Substitutions in a minibinder against a fungal yippee-like protein

The target was Protein yippee-like, from Fungi: MGRPFLVFLDDSSTPFYACRACHTHLAKSDAVFSKAFQGRLGPAYLFDRVCNVEVGPSEERDLSTGLHVVADISCARCHAIVGWKYLFATEASQKYKEHRFILEKRSVTKERNVLDDSS

The starting binder was: SEEEEYYTNLGGQILFDGIMMFKTGFPVSEVREFLRRIRSNPKLRRAYEQGKKNYPELLRELEELLKENQ

Modelled complex:
């Protein structure tokens, strides 16, 4: 088992989201596709791209908007579950979600690049 | 409350779903059918009404798309 190769997102002034448990970087704020989502544990954001996650086994979920196939995503460093990836959506109205990612707001923290305010 | 937040978020998602159907090339008839199905389900209808109150920008965009594609 090799060591994880982690991507770092703090090389610009753009804020990013990190794992709440271990602060591994998960997504830049400009990768947010929609903030109007409901997750399993509360509010969630839909992202075009995430990094430093492991994709778990696929499973069917019967959501309020129809049947989906999803896979939980977990932090690559600490393995905390942070959301899921949409793999397949049955309903035409939901197809745009395929291959996009949910991050649960309660599983992440928004972090700002410290270079903005340091003296 | 958690219940109000749930319906608000689900409502915003429904509005966004409708907008994305237009943006990915669905005809207006399919978007109207989607909205009809939403309104025929009491839980989804409640969410839709909550979303219209809390996401006026999404509602405006959806309504403009519906009008433009009549």
């Amino acid at each position: 088992m090799g060591r994880p190769f982690l991507v770092f997102l703090d090389d610009s002034s753009t804020p990013f989201y990190a794992c709440r448990a271990c602060h591994t970087h998960l997504a830049k704020s400009d990768a947010v596709f929609s903030k109007a989502f409901q997750g399993r544990l509360g509010p969630a954001y839909l992202f075009d791209r995430v990094c430093n996650v492991e994709v778990g086994p696929s499973e069917e979920r019967d959501l309020s908007t129809g049947l989906h196939v999803v896979a939980d995503i977990s932090c690559a460093r600490c393995h905390a579950i942070v959301g899921w990836k949409y793999l397949f959506a049955t309903e035409a109205s939901q197809k745009y979600k395929e291959h996009r990612f949910i991050l649960e707001k309660r599983s992440v923290t928004k972090e700002r690049n410290v270079l903005d305010d340091s003296s | 409350s958690e219940e109000e937040e749930y319906y608000t978020n689900l409502g915003g998602q429904i509005l966004f779903d409708g907008i994305m159907m237009f943006k990915t090339g669905f005809p207006v008839s399919e978007v109207r059918e989607f909205l009809r199905r939403i309104r025929s389900n009491p839980k989804l209808r409640r969410a839709y009404e909550q979303g219209k109150k809390n996401y006026p920008e999404l509602l405006r965009e959806l309504e403009e798309l519906l009008k433009e594609n009549q």

Every structure and every effect on binding below was computed as a prediction, and none was measured.

When Y6K and L10V were made together, binding was predicted to be far poorer than for the starting binder, the initial working design. In the binder's first helix, Tyr6 had packed against target Gln38 and hydrogen-bonded to Ser64, which binder Leu10 also touched. Losing the ring and shortening the leucine may both have loosened this patch, but the mutant could not be placed reliably.

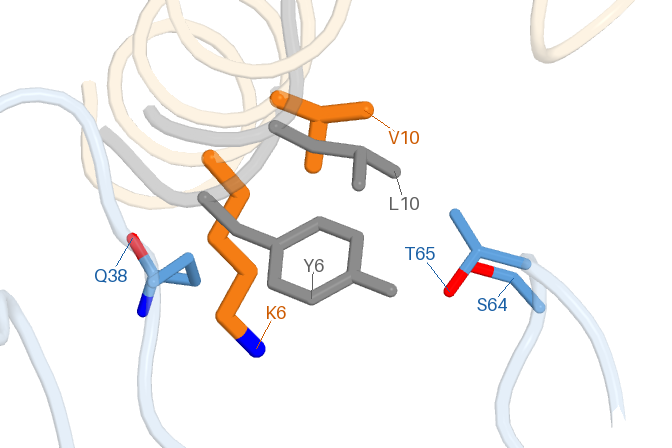
Y6K and L10V near target Gln38, Ser64 and Thr65, with old side chains gray, new ones orange and target residues blue. The close-ups each come from a single predicted structure, whose polar contacts are dashed; some don't hold up in repeat predictions, and the text doesn't count them.

Predicted affinity following F16W dropped sharply. Phe16, in the first helix, had rested against target Phe33, Ser34 and Tyr96. No dependable complex emerged with tryptophan, perhaps because this aromatic patch suited the size and shape of a single ring.

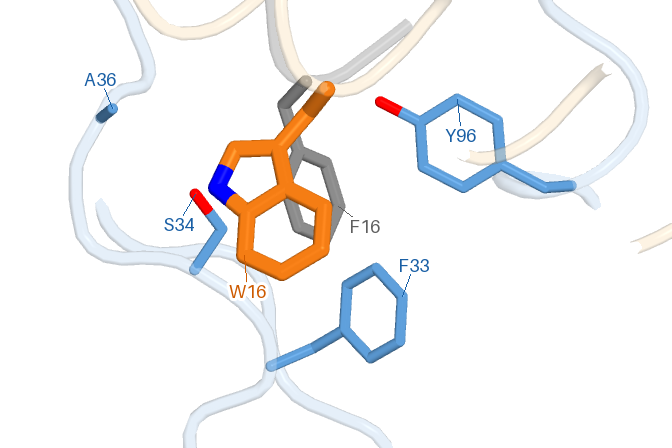
F16W beside target Phe33, Ser34, Ala36 and Tyr96.

With Q13R and Y55H, the modelled binder gripped the target much worse. Gln13, in the first helix, had made a backbone-to-backbone hydrogen bond with target Ala36 and packed on Phe37, while the binder's loop residue Tyr55 leaned on Ala36. Both substitutions thus affected the same target loop, and with the mutant's placement uncertain, neither could be singled out.

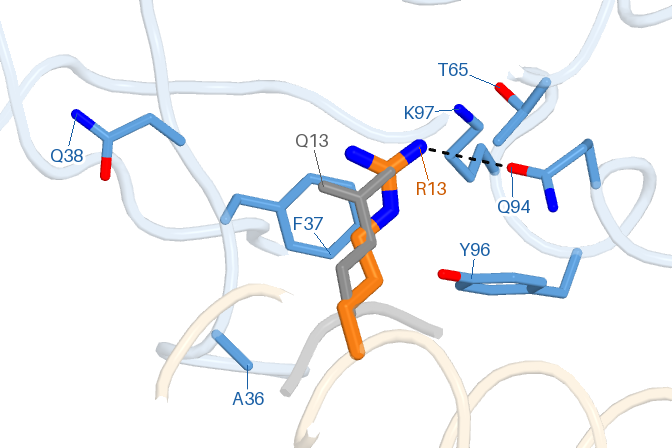
Q13R near target Ala36, Phe37, Gln38 and Lys97.

Carrying E2L, D17S and L44F, the binder was expected to fall far short of the working design, and it had no convincing bound position. Glu2 in the first helix and Leu44 in the third had only grazed target Arg106 and Ser64, respectively. Asp17, in the first helix, had hydrogen-bonded to target Gln94 and Tyr96. Serine may have been too short to replace it, although D17S was not tested alone.

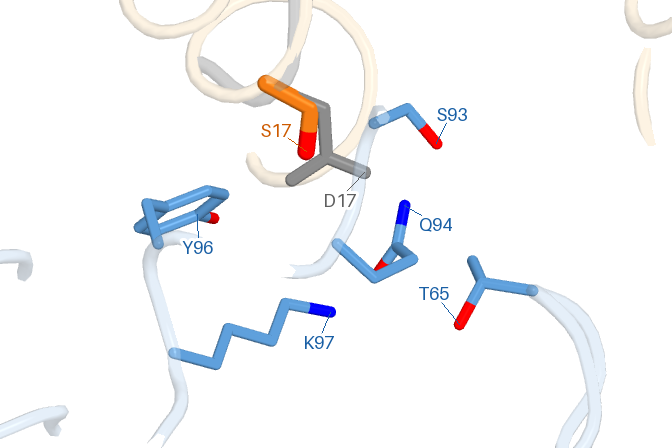
D17S laid onto the earlier design's pose, near target Gln94, Tyr96 and Lys97.

When E5K and F34Q were made, binding was likely to be far poorer. Glu5 in the first helix had packed on target Pro43, and Phe34 in the second on target Ser93. The pair reversed a charge and swapped a ring for an amide, leaving no trustworthy complex to show which mattered.

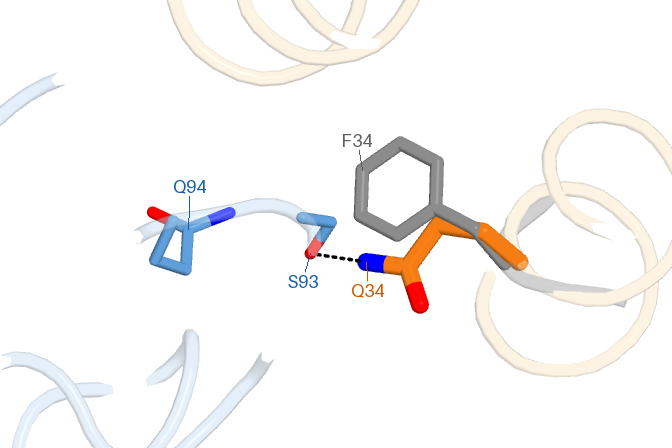
F34Q beside target Ser93 and Gln94.

Computed affinity following F26L increased, and this mutant became the working design. The binder's loop residue 26 packed on target Ala92 both before and after. Leucine may have fitted that small nonpolar side chain more comfortably, though the unchanged contact did not explain the gain.

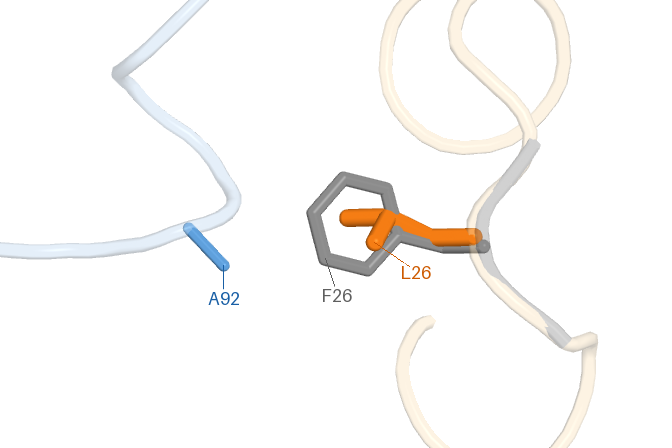
F26L beside target Ala92.

With F34N, the predicted grip was much worse. Where phenylalanine had packed on target Ser93 from the second helix, the small polar asparagine hardly reached it. Binder Asn9 also lost its packing on target Pro43, and binder Leu44 on target Ser64, suggesting that the ring had helped seat the whole binder.

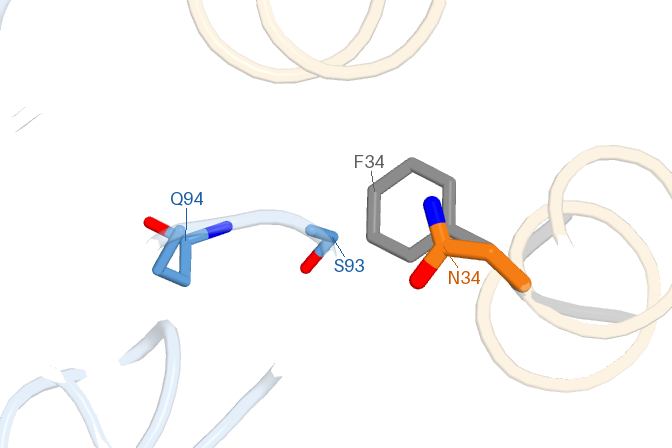
F34N beside target Ser93 and Gln94.

With M20W included, the binder was predicted to trail the working design badly. Met20, in the first helix, had lain against target Phe33 and Tyr96. The mutant found no reliable fit, plausibly because a rigid indole could not follow those rings as flexible methionine did.

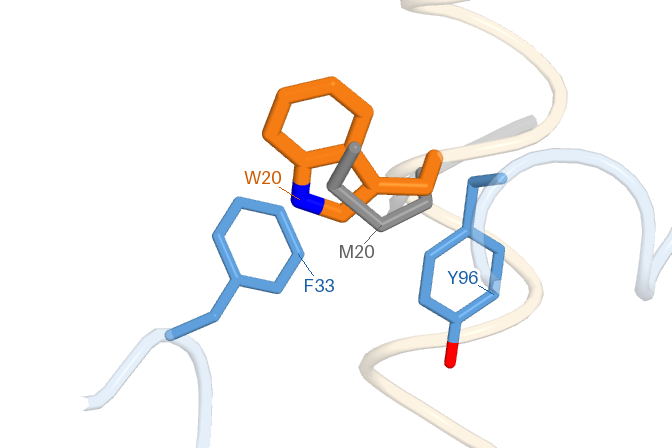
M20W beside target Phe33 and Tyr96.

When E5R was made, binding was likely to be poorer. Arginine kept the first helix's packing on target Pro43, but binder Leu44 came away from target Ser64. Together with the earlier lysine mutant, this hinted that a positive charge was unwelcome here, though no contact showed why.

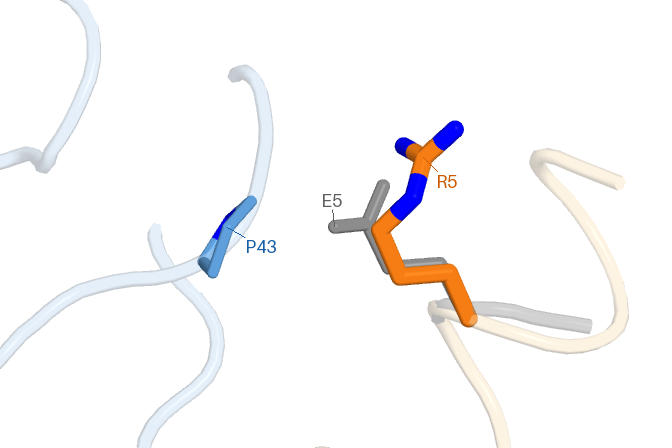
E5R beside target Pro43.

Predicted affinity following E5Y, F34Y and R37A fell steeply, with no credible docked structure. Besides altering the side chains that met target Pro43 and Ser93, this mutant removed the salt bridge from second-helix Arg37 to target Glu91. That was a plausible cost, but it could not be separated from the two tyrosines.

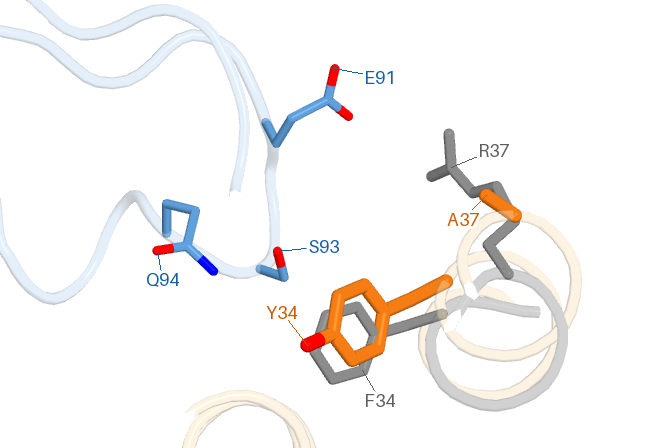
F34Y and R37A near target Glu91, Ser93 and Gln94.

With F16K, the modelled binder held the target far less well and lacked a dependable placement. A flexible, charged chain replaced the first-helix ring that had met target Phe33, Ser34 and Tyr96. Since tryptophan had also fared badly, this site seemed to need both nonpolar character and the right shape.

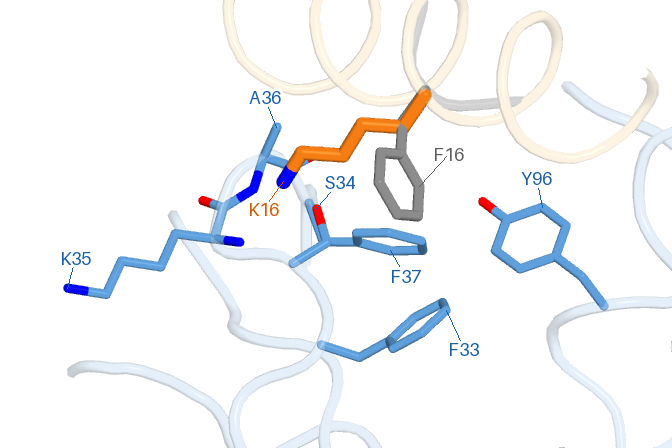
F16K laid onto the earlier design's pose, near target Phe33, Ser34 and Tyr96.

Carrying M20W and L44I, the binder was expected to underperform the working design by a wide margin. Met20 had packed on target Phe33 and Tyr96, and third-helix Leu44 on target Ser64, but the mutant's contacts were uncertain. M20W alone had been similarly damaging, so little could be learned about the isoleucine.

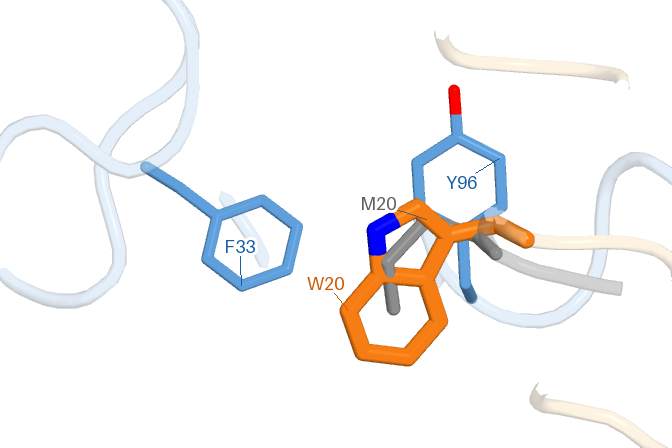
M20W near target Phe33 and Tyr96.

When Q13Y was made, binding was predicted to be far poorer, and the complex could not be modelled with confidence. Gln13 had tied the first helix to the target backbone at Ala36 and Gln38 while packing on Phe37. A bulky ring may have prevented that close approach.

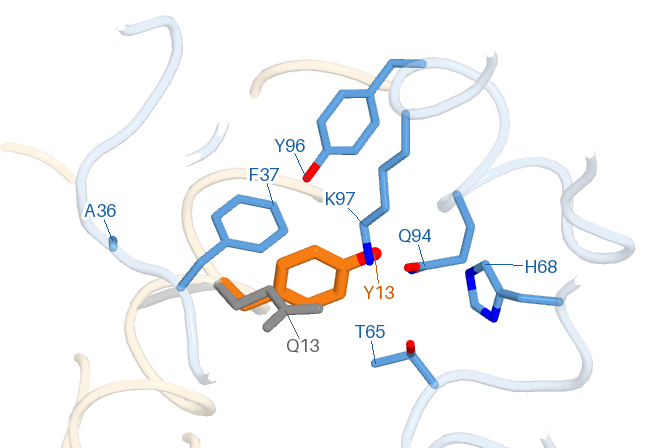
Q13Y laid onto the earlier design's pose, near target Ala36, Phe37 and Lys97.

Computed affinity following Y6F and M21N rose, and both first-helix substitutions joined F26L in the working design. Phe6 still packed on target Gln38 but had no hydroxyl to bond with Ser64, so that bond appeared dispensable. Asn21 touched target Ser93 as methionine had, and binder Asp17 gained a salt bridge to target Lys97. Neither substitution could be credited alone.

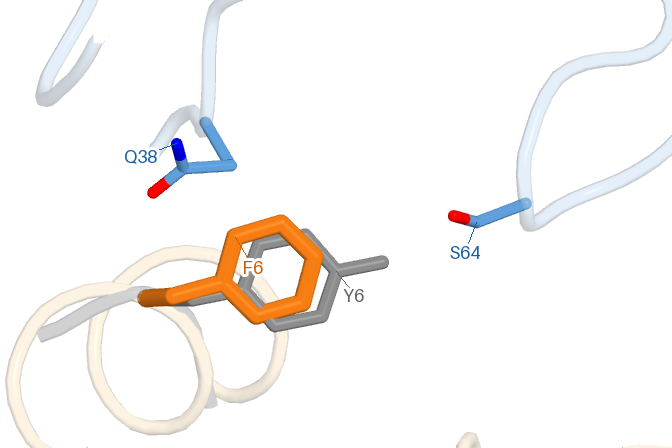
Y6F beside target Gln38 and Ser64.

With Q13E, the predicted grip was much worse. Glutamate kept the first helix's contacts with target Ala36, Phe37 and Gln38 and added a salt bridge to Lys97, while binder Leu44 lost its packing on target Ser64. These changes did not readily explain so large a drop, and a new salt bridge was evidently no guarantee of a predicted gain.

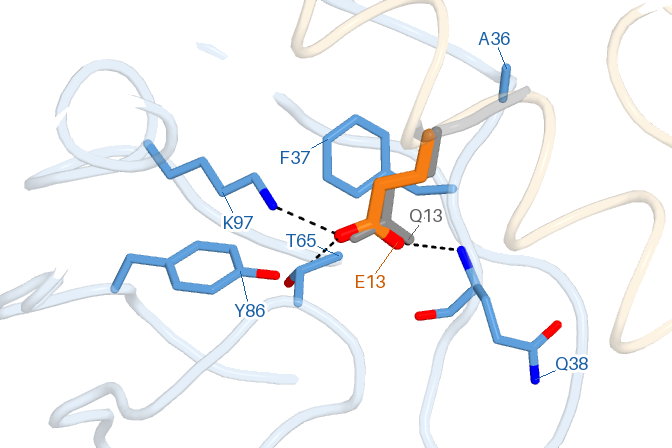
Q13E near target Ala36, Phe37, Gln38 and Lys97.

With F6W, Q13E and N21M included, the binder was predicted to outbind the working design, and all three first-helix substitutions were kept. Trp6 packed on target Ser64 as well as Gln38, Glu13 again paired with target Lys97, and the restored Met21 rested on target Ser93. Since Q13E alone had hurt, its effect apparently depended on its companions. The broader ring may have steadied the Ser64 side of the interface, but no mutant isolated it.

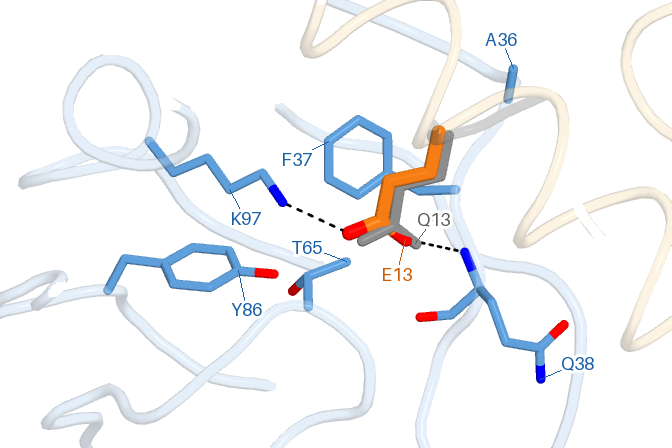
Q13E, from the triple mutant, near target Ala36, Phe37, Gln38 and Lys97.

That mutant was the best overall. It differed from the start by Y6W, Q13E and F26L, had a confidently modelled interface, and was predicted to bind far better: SEEEEWYTNLGGEILFDGIMMFKTGLPVSEVREFLRRIRSNPKLRRAYEQGKKNYPELLRELEELLKENQ

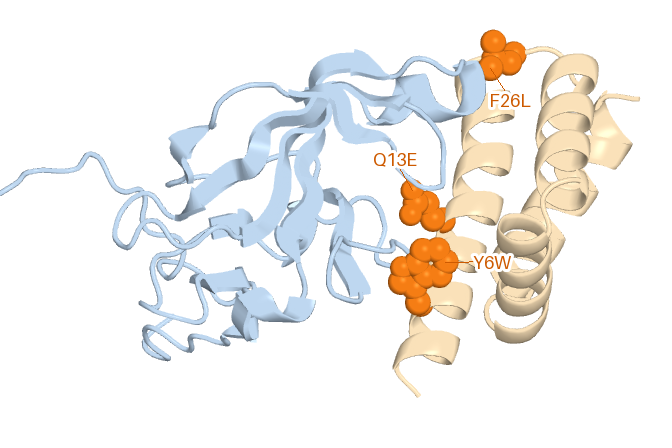
The whole final complex, with the target pale blue, the binder pale orange and side chains that differ from the start as orange spheres.

The predictions favored a first helix with an aromatic residue at 6 against target Gln38, Phe16 and Met20 against target Phe33 and Tyr96, and Asp17 bonding to target Gln94, Tyr96 and Lys97. Position 13 seemed to need a slim polar side chain beside the target's Ala36 to Gln38 loop: glutamine, or glutamate in the company of Trp6 and Met21. Elsewhere on the binder, they favored Leu26 on target Ala92 and Phe34 on target Ser93. Arg37 paired with target Glu91 and Leu10 and Leu44 on target Ser64 also belonged to the best interface, though none was tested alone.

They disfavored tryptophan at binder positions 16 or 20, lysine at 16, tyrosine at 13, a small polar residue at 34 and a positive charge at 5. Several mutants with weaker predicted binding also lost the Leu44 contact from a distance, so each substitution was best judged across the whole interface.